Engineer: An aspartate sits on a helix of our target, a YozE family protein from Bacillota, flanked by two more. What do we start with?

The target sequence is MKFIIWLKHIKEINRPVGDLAYDILRDRNFPNSNNYADMSSYLERKLDRNQFKMFEKLYELYKSDIN

The starting nanobody is QVQLVESGGGSVQAGGSLRLSCAASGNTSSIYAMGWFRQAPGKEREGVAALRWYTGRTYYADSVKGRFTVSLDNAKNTVYLQMNSLKPEDTALYYCAASTKVFYSGYLRPGSYDYWGQGTQVTVSA

Computed backbone of the complex, before any changes:
Amino acid sequence: MKFIIWLKHIKEINRPVGDLAYDILRDRNFPNSNNYADMSSYLERKLDRNQFKMFEKLYELYKSDIN
Amino acid sequence: QVQLVESGGGSVQAGGSLRLSCAASGNTSSIYAMGWFRQAPGKEREGVAALRWYTGRTYYADSVKGRFTVSLDNAKNTVYLQMNSLKPEDTALYYCAASTKVFYSGYLRPGSYDYWGQGTQVTVSA
């Protein structure tokens, strides 16, 4: 399962993780490769330090969940 | 396209209250965020308050926290700015703005927004 598809299942989880999920799902420029390096590089340019830590935690949950 | 129409500006004495309204029309389903900005003579336009359209999370400049409240009426596609305990330094031309682009952060930055209202004057006398 791709990260972006997985986000559709969890976007109703409470904030602030929910805010980040909604942003990614609405971002037409978000990488479509499902490649962590592409996604993390893109978001590193967009997110502040705290938001990026939220992304990292969210991605670890995704990896754990799809196993 | 999104169109924004502001109302509610005026003159009030210090300590008073005003409520600004911003009615959005057109392709409102494309709105990501809306905000209120102000510009006093000789100053740069600055962010006052903003909200995320779909999640409702709000953002405030430190200078207005506890005094101003931004809110959304989804049924009317209208954003409000309730301004209480007004001070002479709140005197400015107030603008409503909307963005249809995702920008993740910078909710109080004018450059994040692509649609703007005409502005409504708020004057607070000592």

Analyst: That is target D23, between D19 and D27. Binder Y32, R52, V102 and Y104 all touch it, with numbering sequential along each chain. Every structure and binding outcome here is computed, not measured. Each step mutates the parent, the best design so far.

Engineer: What does Y104N in CDR3 do?

Analyst: It is predicted to diminish binding greatly. The tyrosine lies against target L20, D23, I24, D27, L43, K46 and L47, and hydrogen-bonds to D27. Asparagine probably cannot fill that partly hydrophobic patch, and no reliable complex emerges.

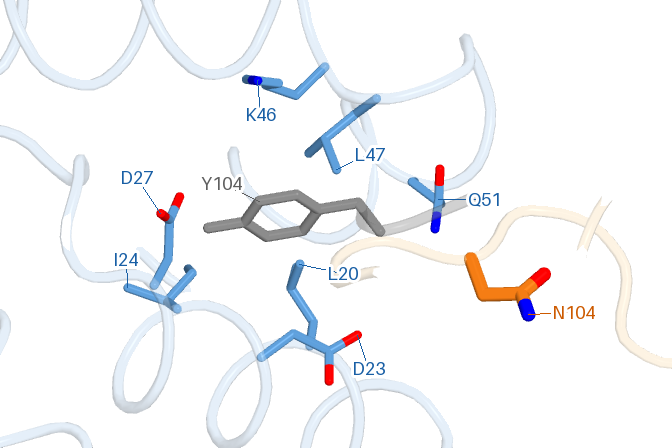
Y104N near target L20, D23, I24, D27, K46, L47 and Q51, with the old side chain gray, the new orange and target residues blue. Dashes in these pictures mark polar contacts in a single prediction; a bond that most other predictions lack is treated as absent in the text.

Engineer: And R52G in CDR2 with Y104F?

Analyst: The pair is computed to be very unfavorable, leaving placement uncertain. Glycine removes salt bridges to target D19 and D23, and phenylalanine lacks the hydroxyl for bonding to D27. Either loss could matter.

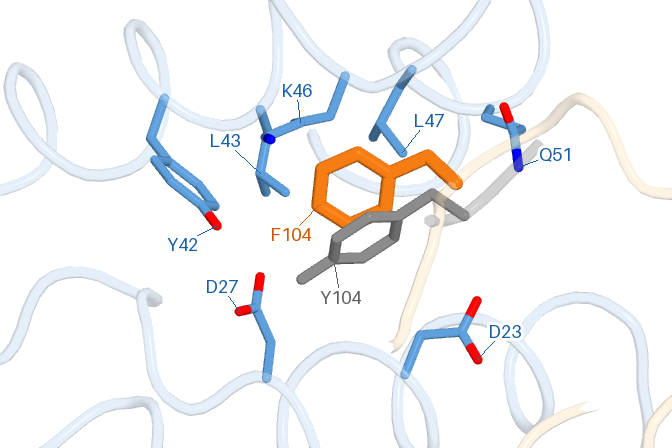
Y104F, laid onto the parent's pose, near target D23, D27, L43 and L47.

Engineer: What about Y54H with Y104G?

Analyst: Predicted binding is about unchanged, so the parent stays. Glycine gives up nearly all the tyrosine's contacts, but the pose shifts. Binder H54 trades target R26 for a hydrogen bond to Y22, and binder F103 reaches L20 and D23. That rearrangement may compensate.

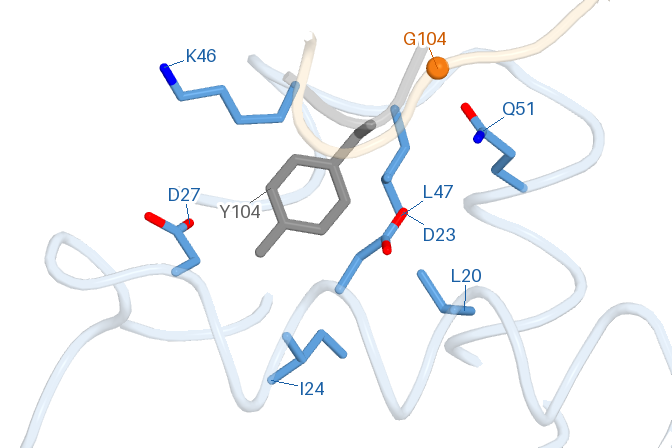
Y104G beside target L20, I24, D27 and L47.

Engineer: How do Y32W in CDR1 and R57F in CDR2 fare?

Analyst: They make a much poorer predicted binder, with no dependable pose. The mutations remove tyrosine's hydrogen bond to target D23 and arginine's salt bridge to D19. Large, greasy rings may suit these carboxylates badly, but neither is isolated.

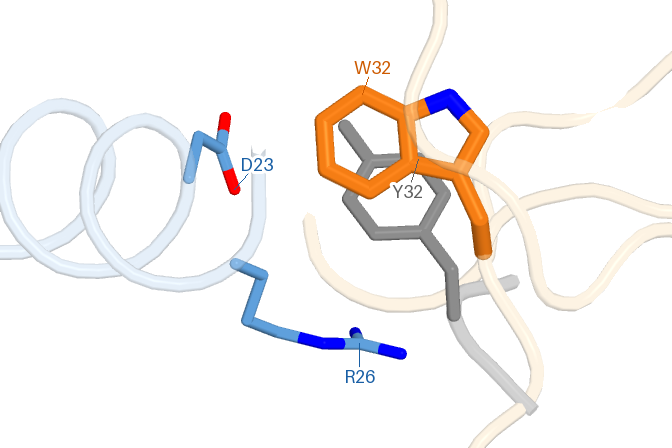
Y32W beside target D23 and R26.

Engineer: What comes of S105N in CDR3?

Analyst: It is predicted to boost binding and enters the parent. Serine only grazes target K46 and Q51. Asparagine's longer amide hydrogen-bonds to Q51 and the K46 backbone, which plausibly explains the gain.

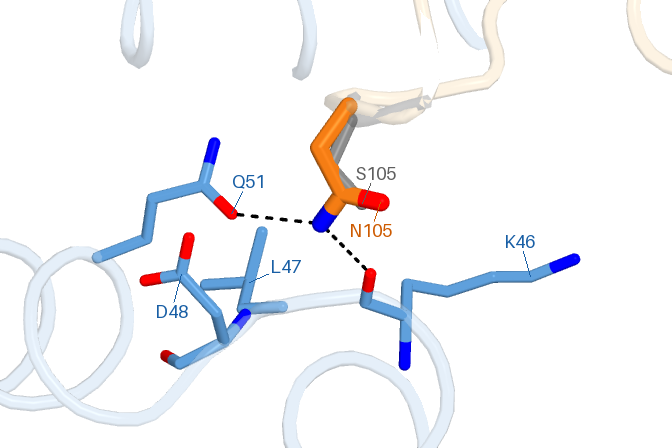
S105N near target K46, L47, D48 and Q51.

Engineer: And V102G, in the same loop?

Analyst: It is computed to be strongly unfavorable. Valine rests against target D23, R26 and D27. Glycine removes that side chain and may loosen the loop, and the complex becomes uncertain.

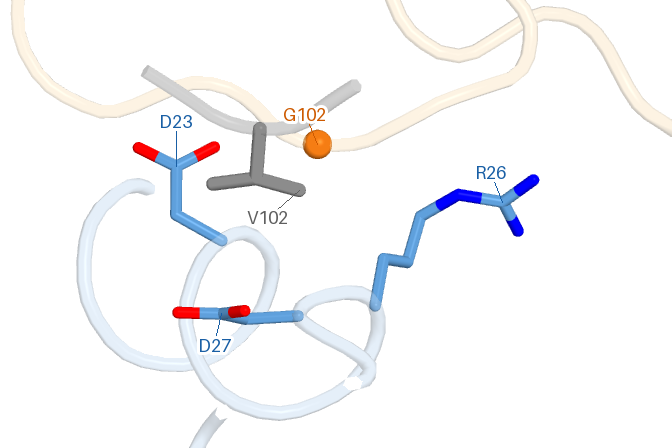
V102G beside target D23, R26 and D27.

Engineer: What about V102A?

Analyst: This too is a far poorer predicted binder, without a trustworthy pose. One methyl apparently cannot replace valine's branched surface against those three residues.

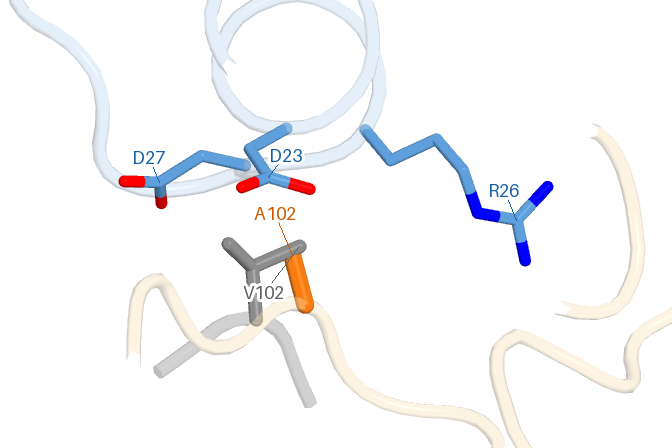
V102A beside target D23, R26 and D27.

Engineer: What does R57D do?

Analyst: It is predicted to diminish binding. A salt bridge to target D19 becomes a close pairing of negative charges, which likely repel. Binder T55 also loses its hydrogen bond to D19 and its contact with Y22.

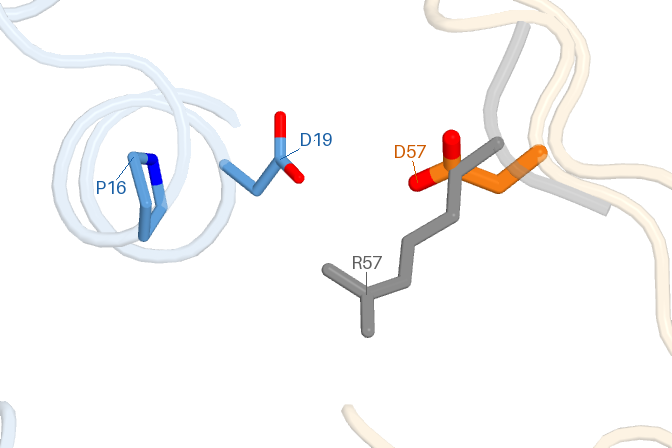
R57D near target P16 and D19.

Engineer: And R52H?

Analyst: The mutation is computed to be highly unfavorable, and no convincing pose remains. Arginine bridges target D19 and D23. Histidine, shorter and mostly neutral, presumably cannot do that.

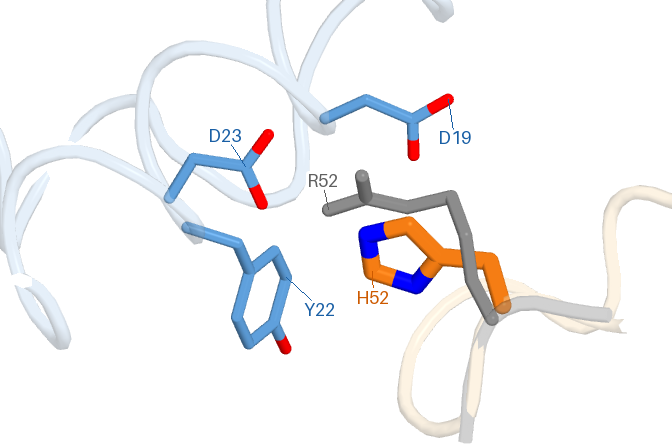
R52H, laid onto the parent's pose, near target D19, Y22 and D23.

Engineer: How about Y54R in CDR2 with K101E in CDR3?

Analyst: Together they give a better predicted binder, and both carry forward. Position 54 keeps target Y22 but swaps R26 for a hydrogen bond to the K11 backbone. Binder K101 has no steady partner, while glutamate just reaches the oppositely charged R28. The backbones of binder S30 and T100 now bond to R26, though T55 loses its bond to D19. Neither mutation can be credited alone.

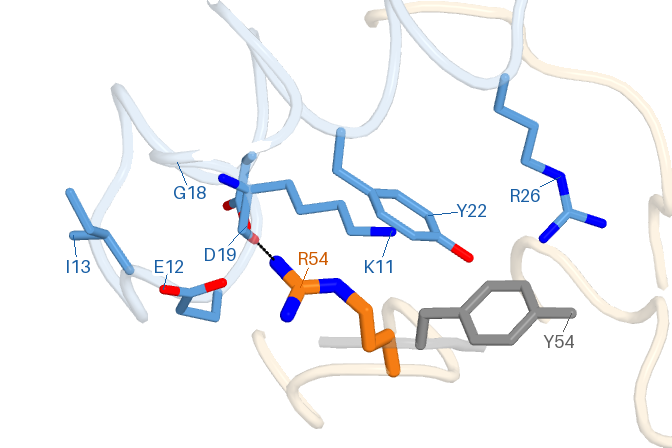
Y54R near target K11, D19, Y22 and R26.

Engineer: What happens with T55I in CDR2?

Analyst: Predicted binding diminishes. Threonine now only brushes target N14 and D19, and isoleucine finds no lasting contact. Binder R54 also lets go of K11 and Y22. A nonpolar side chain seems ill suited to this polar edge.

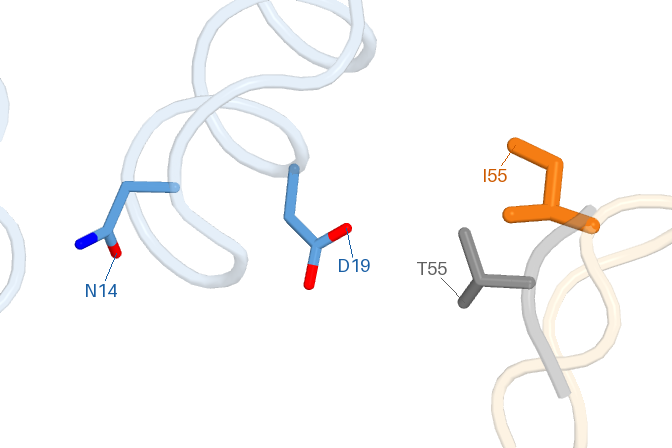
T55I near target N14 and D19.

Engineer: And V102T?

Analyst: It is computed to be very unfavorable. Threonine keeps target D23 but loses R26, and binder Y32 loses R26 too. The shapes are similar, so valine's nonpolar character probably matters alongside its size.

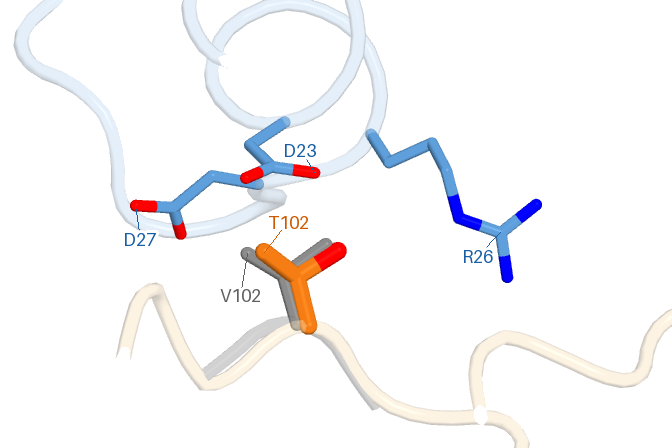
V102T beside target D23, R26 and D27.

Engineer: What does S112N in CDR3 bring?

Analyst: It is predicted to boost binding, and the parent takes it. Neither residue steadily touches the target. Binder R57 gains a bond to the target R15 backbone and contact with D19, while R54 loses its K11 bond. Any effect looks indirect, and the contacts leave it unexplained.

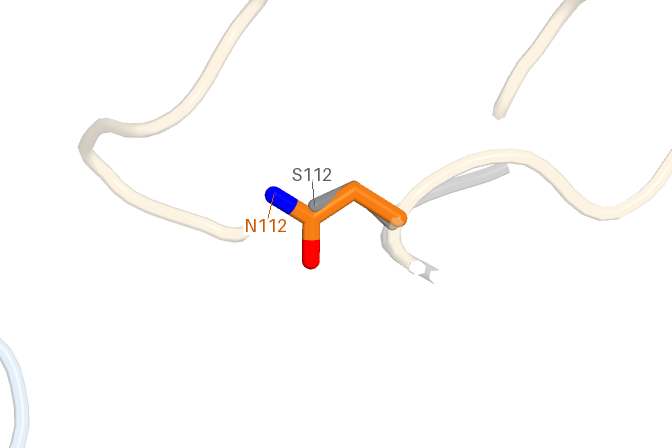
S112N, with no target residue close enough to draw.

Engineer: And S30R in CDR1?

Analyst: It is computed to be roughly neutral and is not kept. The hydrogen bond to target R26 uses the binder's backbone, so either side chain allows it. Binder R57 loses some contact with R15 and D19, without evident cost.

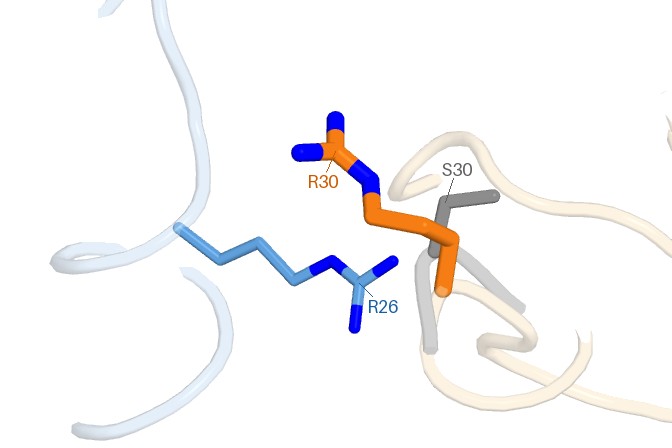
S30R beside target R26.

Engineer: How does R52K fare?

Analyst: It is a poorer predicted binder. Lysine keeps the salt bridge to target D23 but not D19, which binder R54 picks up. Arginine's broad guanidinium seems better at spanning both carboxylates.

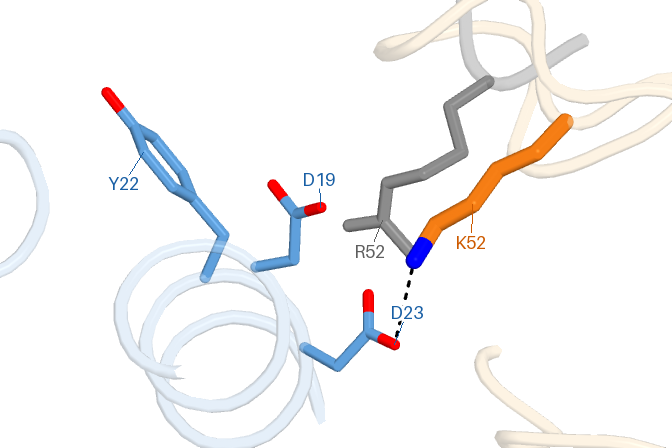
R52K near target D19, Y22 and D23.

Engineer: What about T55N?

Analyst: This is computed to be favorable and joins the parent. Threonine skims target I13 and D19, whereas asparagine hydrogen-bonds to D19. That may outweigh the contacts binder R57 gives up with R15 and D19.

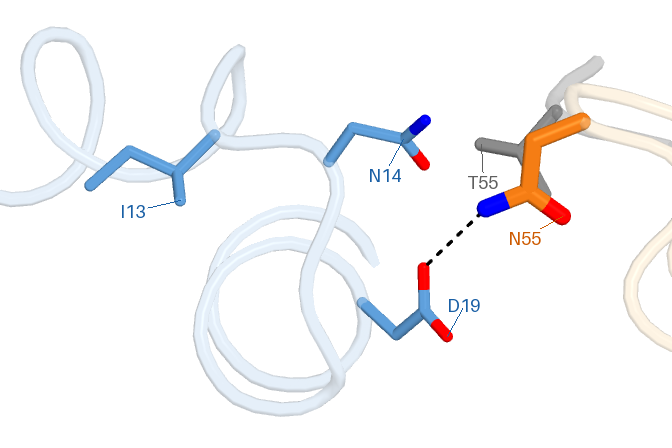
T55N near target I13, N14 and D19.

Engineer: And Y107F in CDR3?

Analyst: Predicted binding gets a boost, so it is kept. Tyrosine hardly reaches target D23, and phenylalanine has no steady contact. Binder R54 trades a salt bridge with E12 for one with D19, and bonds to the K11 backbone instead of crowding its positive charge. Binder N55 gains a bond to N14. These shifts may help, though how losing a hydroxyl causes them is unclear.

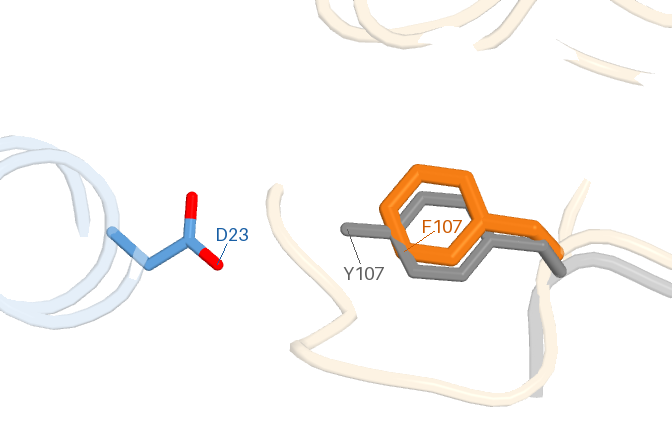
Y107F near target D23.

Engineer: What does R52N do?

Analyst: It is predicted to diminish binding sharply. One hydrogen bond to target D23 replaces both salt bridges, and binder R54 loses K11 and D19. A short, neutral amide seems unable to anchor CDR2 here.

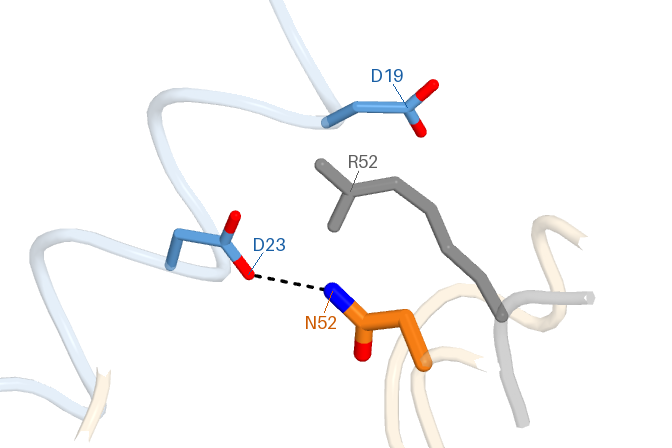
R52N near target D19 and D23.

Engineer: Which design is best overall?

Analyst: The one carrying Y54R, T55N, K101E, S105N, Y107F and S112N. It is a far better predicted binder than the start, with a confidently modelled interface.

Its sequence is QVQLVESGGGSVQAGGSLRLSCAASGNTSSIYAMGWFRQAPGKEREGVAALRWRNGRTYYADSVKGRFTVSLDNAKNTVYLQMNSLKPEDTALYYCAASTEVFYNGFLRPGNYDYWGQGTQVTVSA

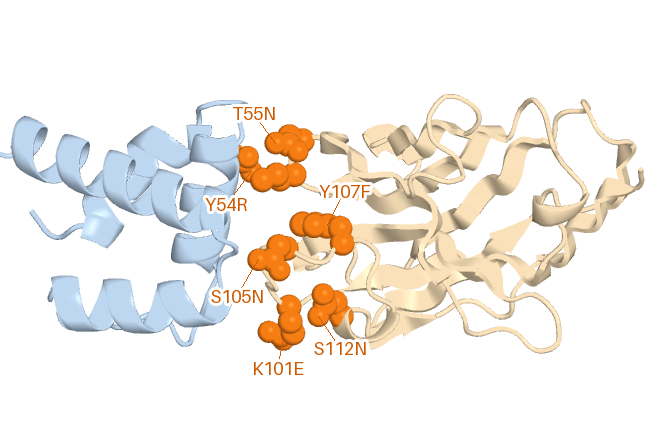
The final complex, with the target pale blue, the binder pale orange and side chains that differ from the start as orange spheres.

Engineer: So what does this target want from a binder?

Analyst: The predictions favor positive charge and hydrogen-bond donors facing target D19 and D23. Binder R52 spans both, R54, N55 and R57 surround D19, and Y32 bonds to D23. Target R26 takes backbone hydrogen bonds, and R28 forms a salt bridge with binder E101 in the final model.

They also favor branched, nonpolar valine at binder 102, against target D23 and R26, and asparagine at 105, reaching K46 and Q51. In this pose binder Y104 covers the patch around target L20, I24, L43 and L47, although one shifted design does about as well without it. The predictions argue against replacing binder R52, even with lysine, against shrinking 102 or making it polar, and against aspartate at 57, isoleucine at 55 or asparagine at 104.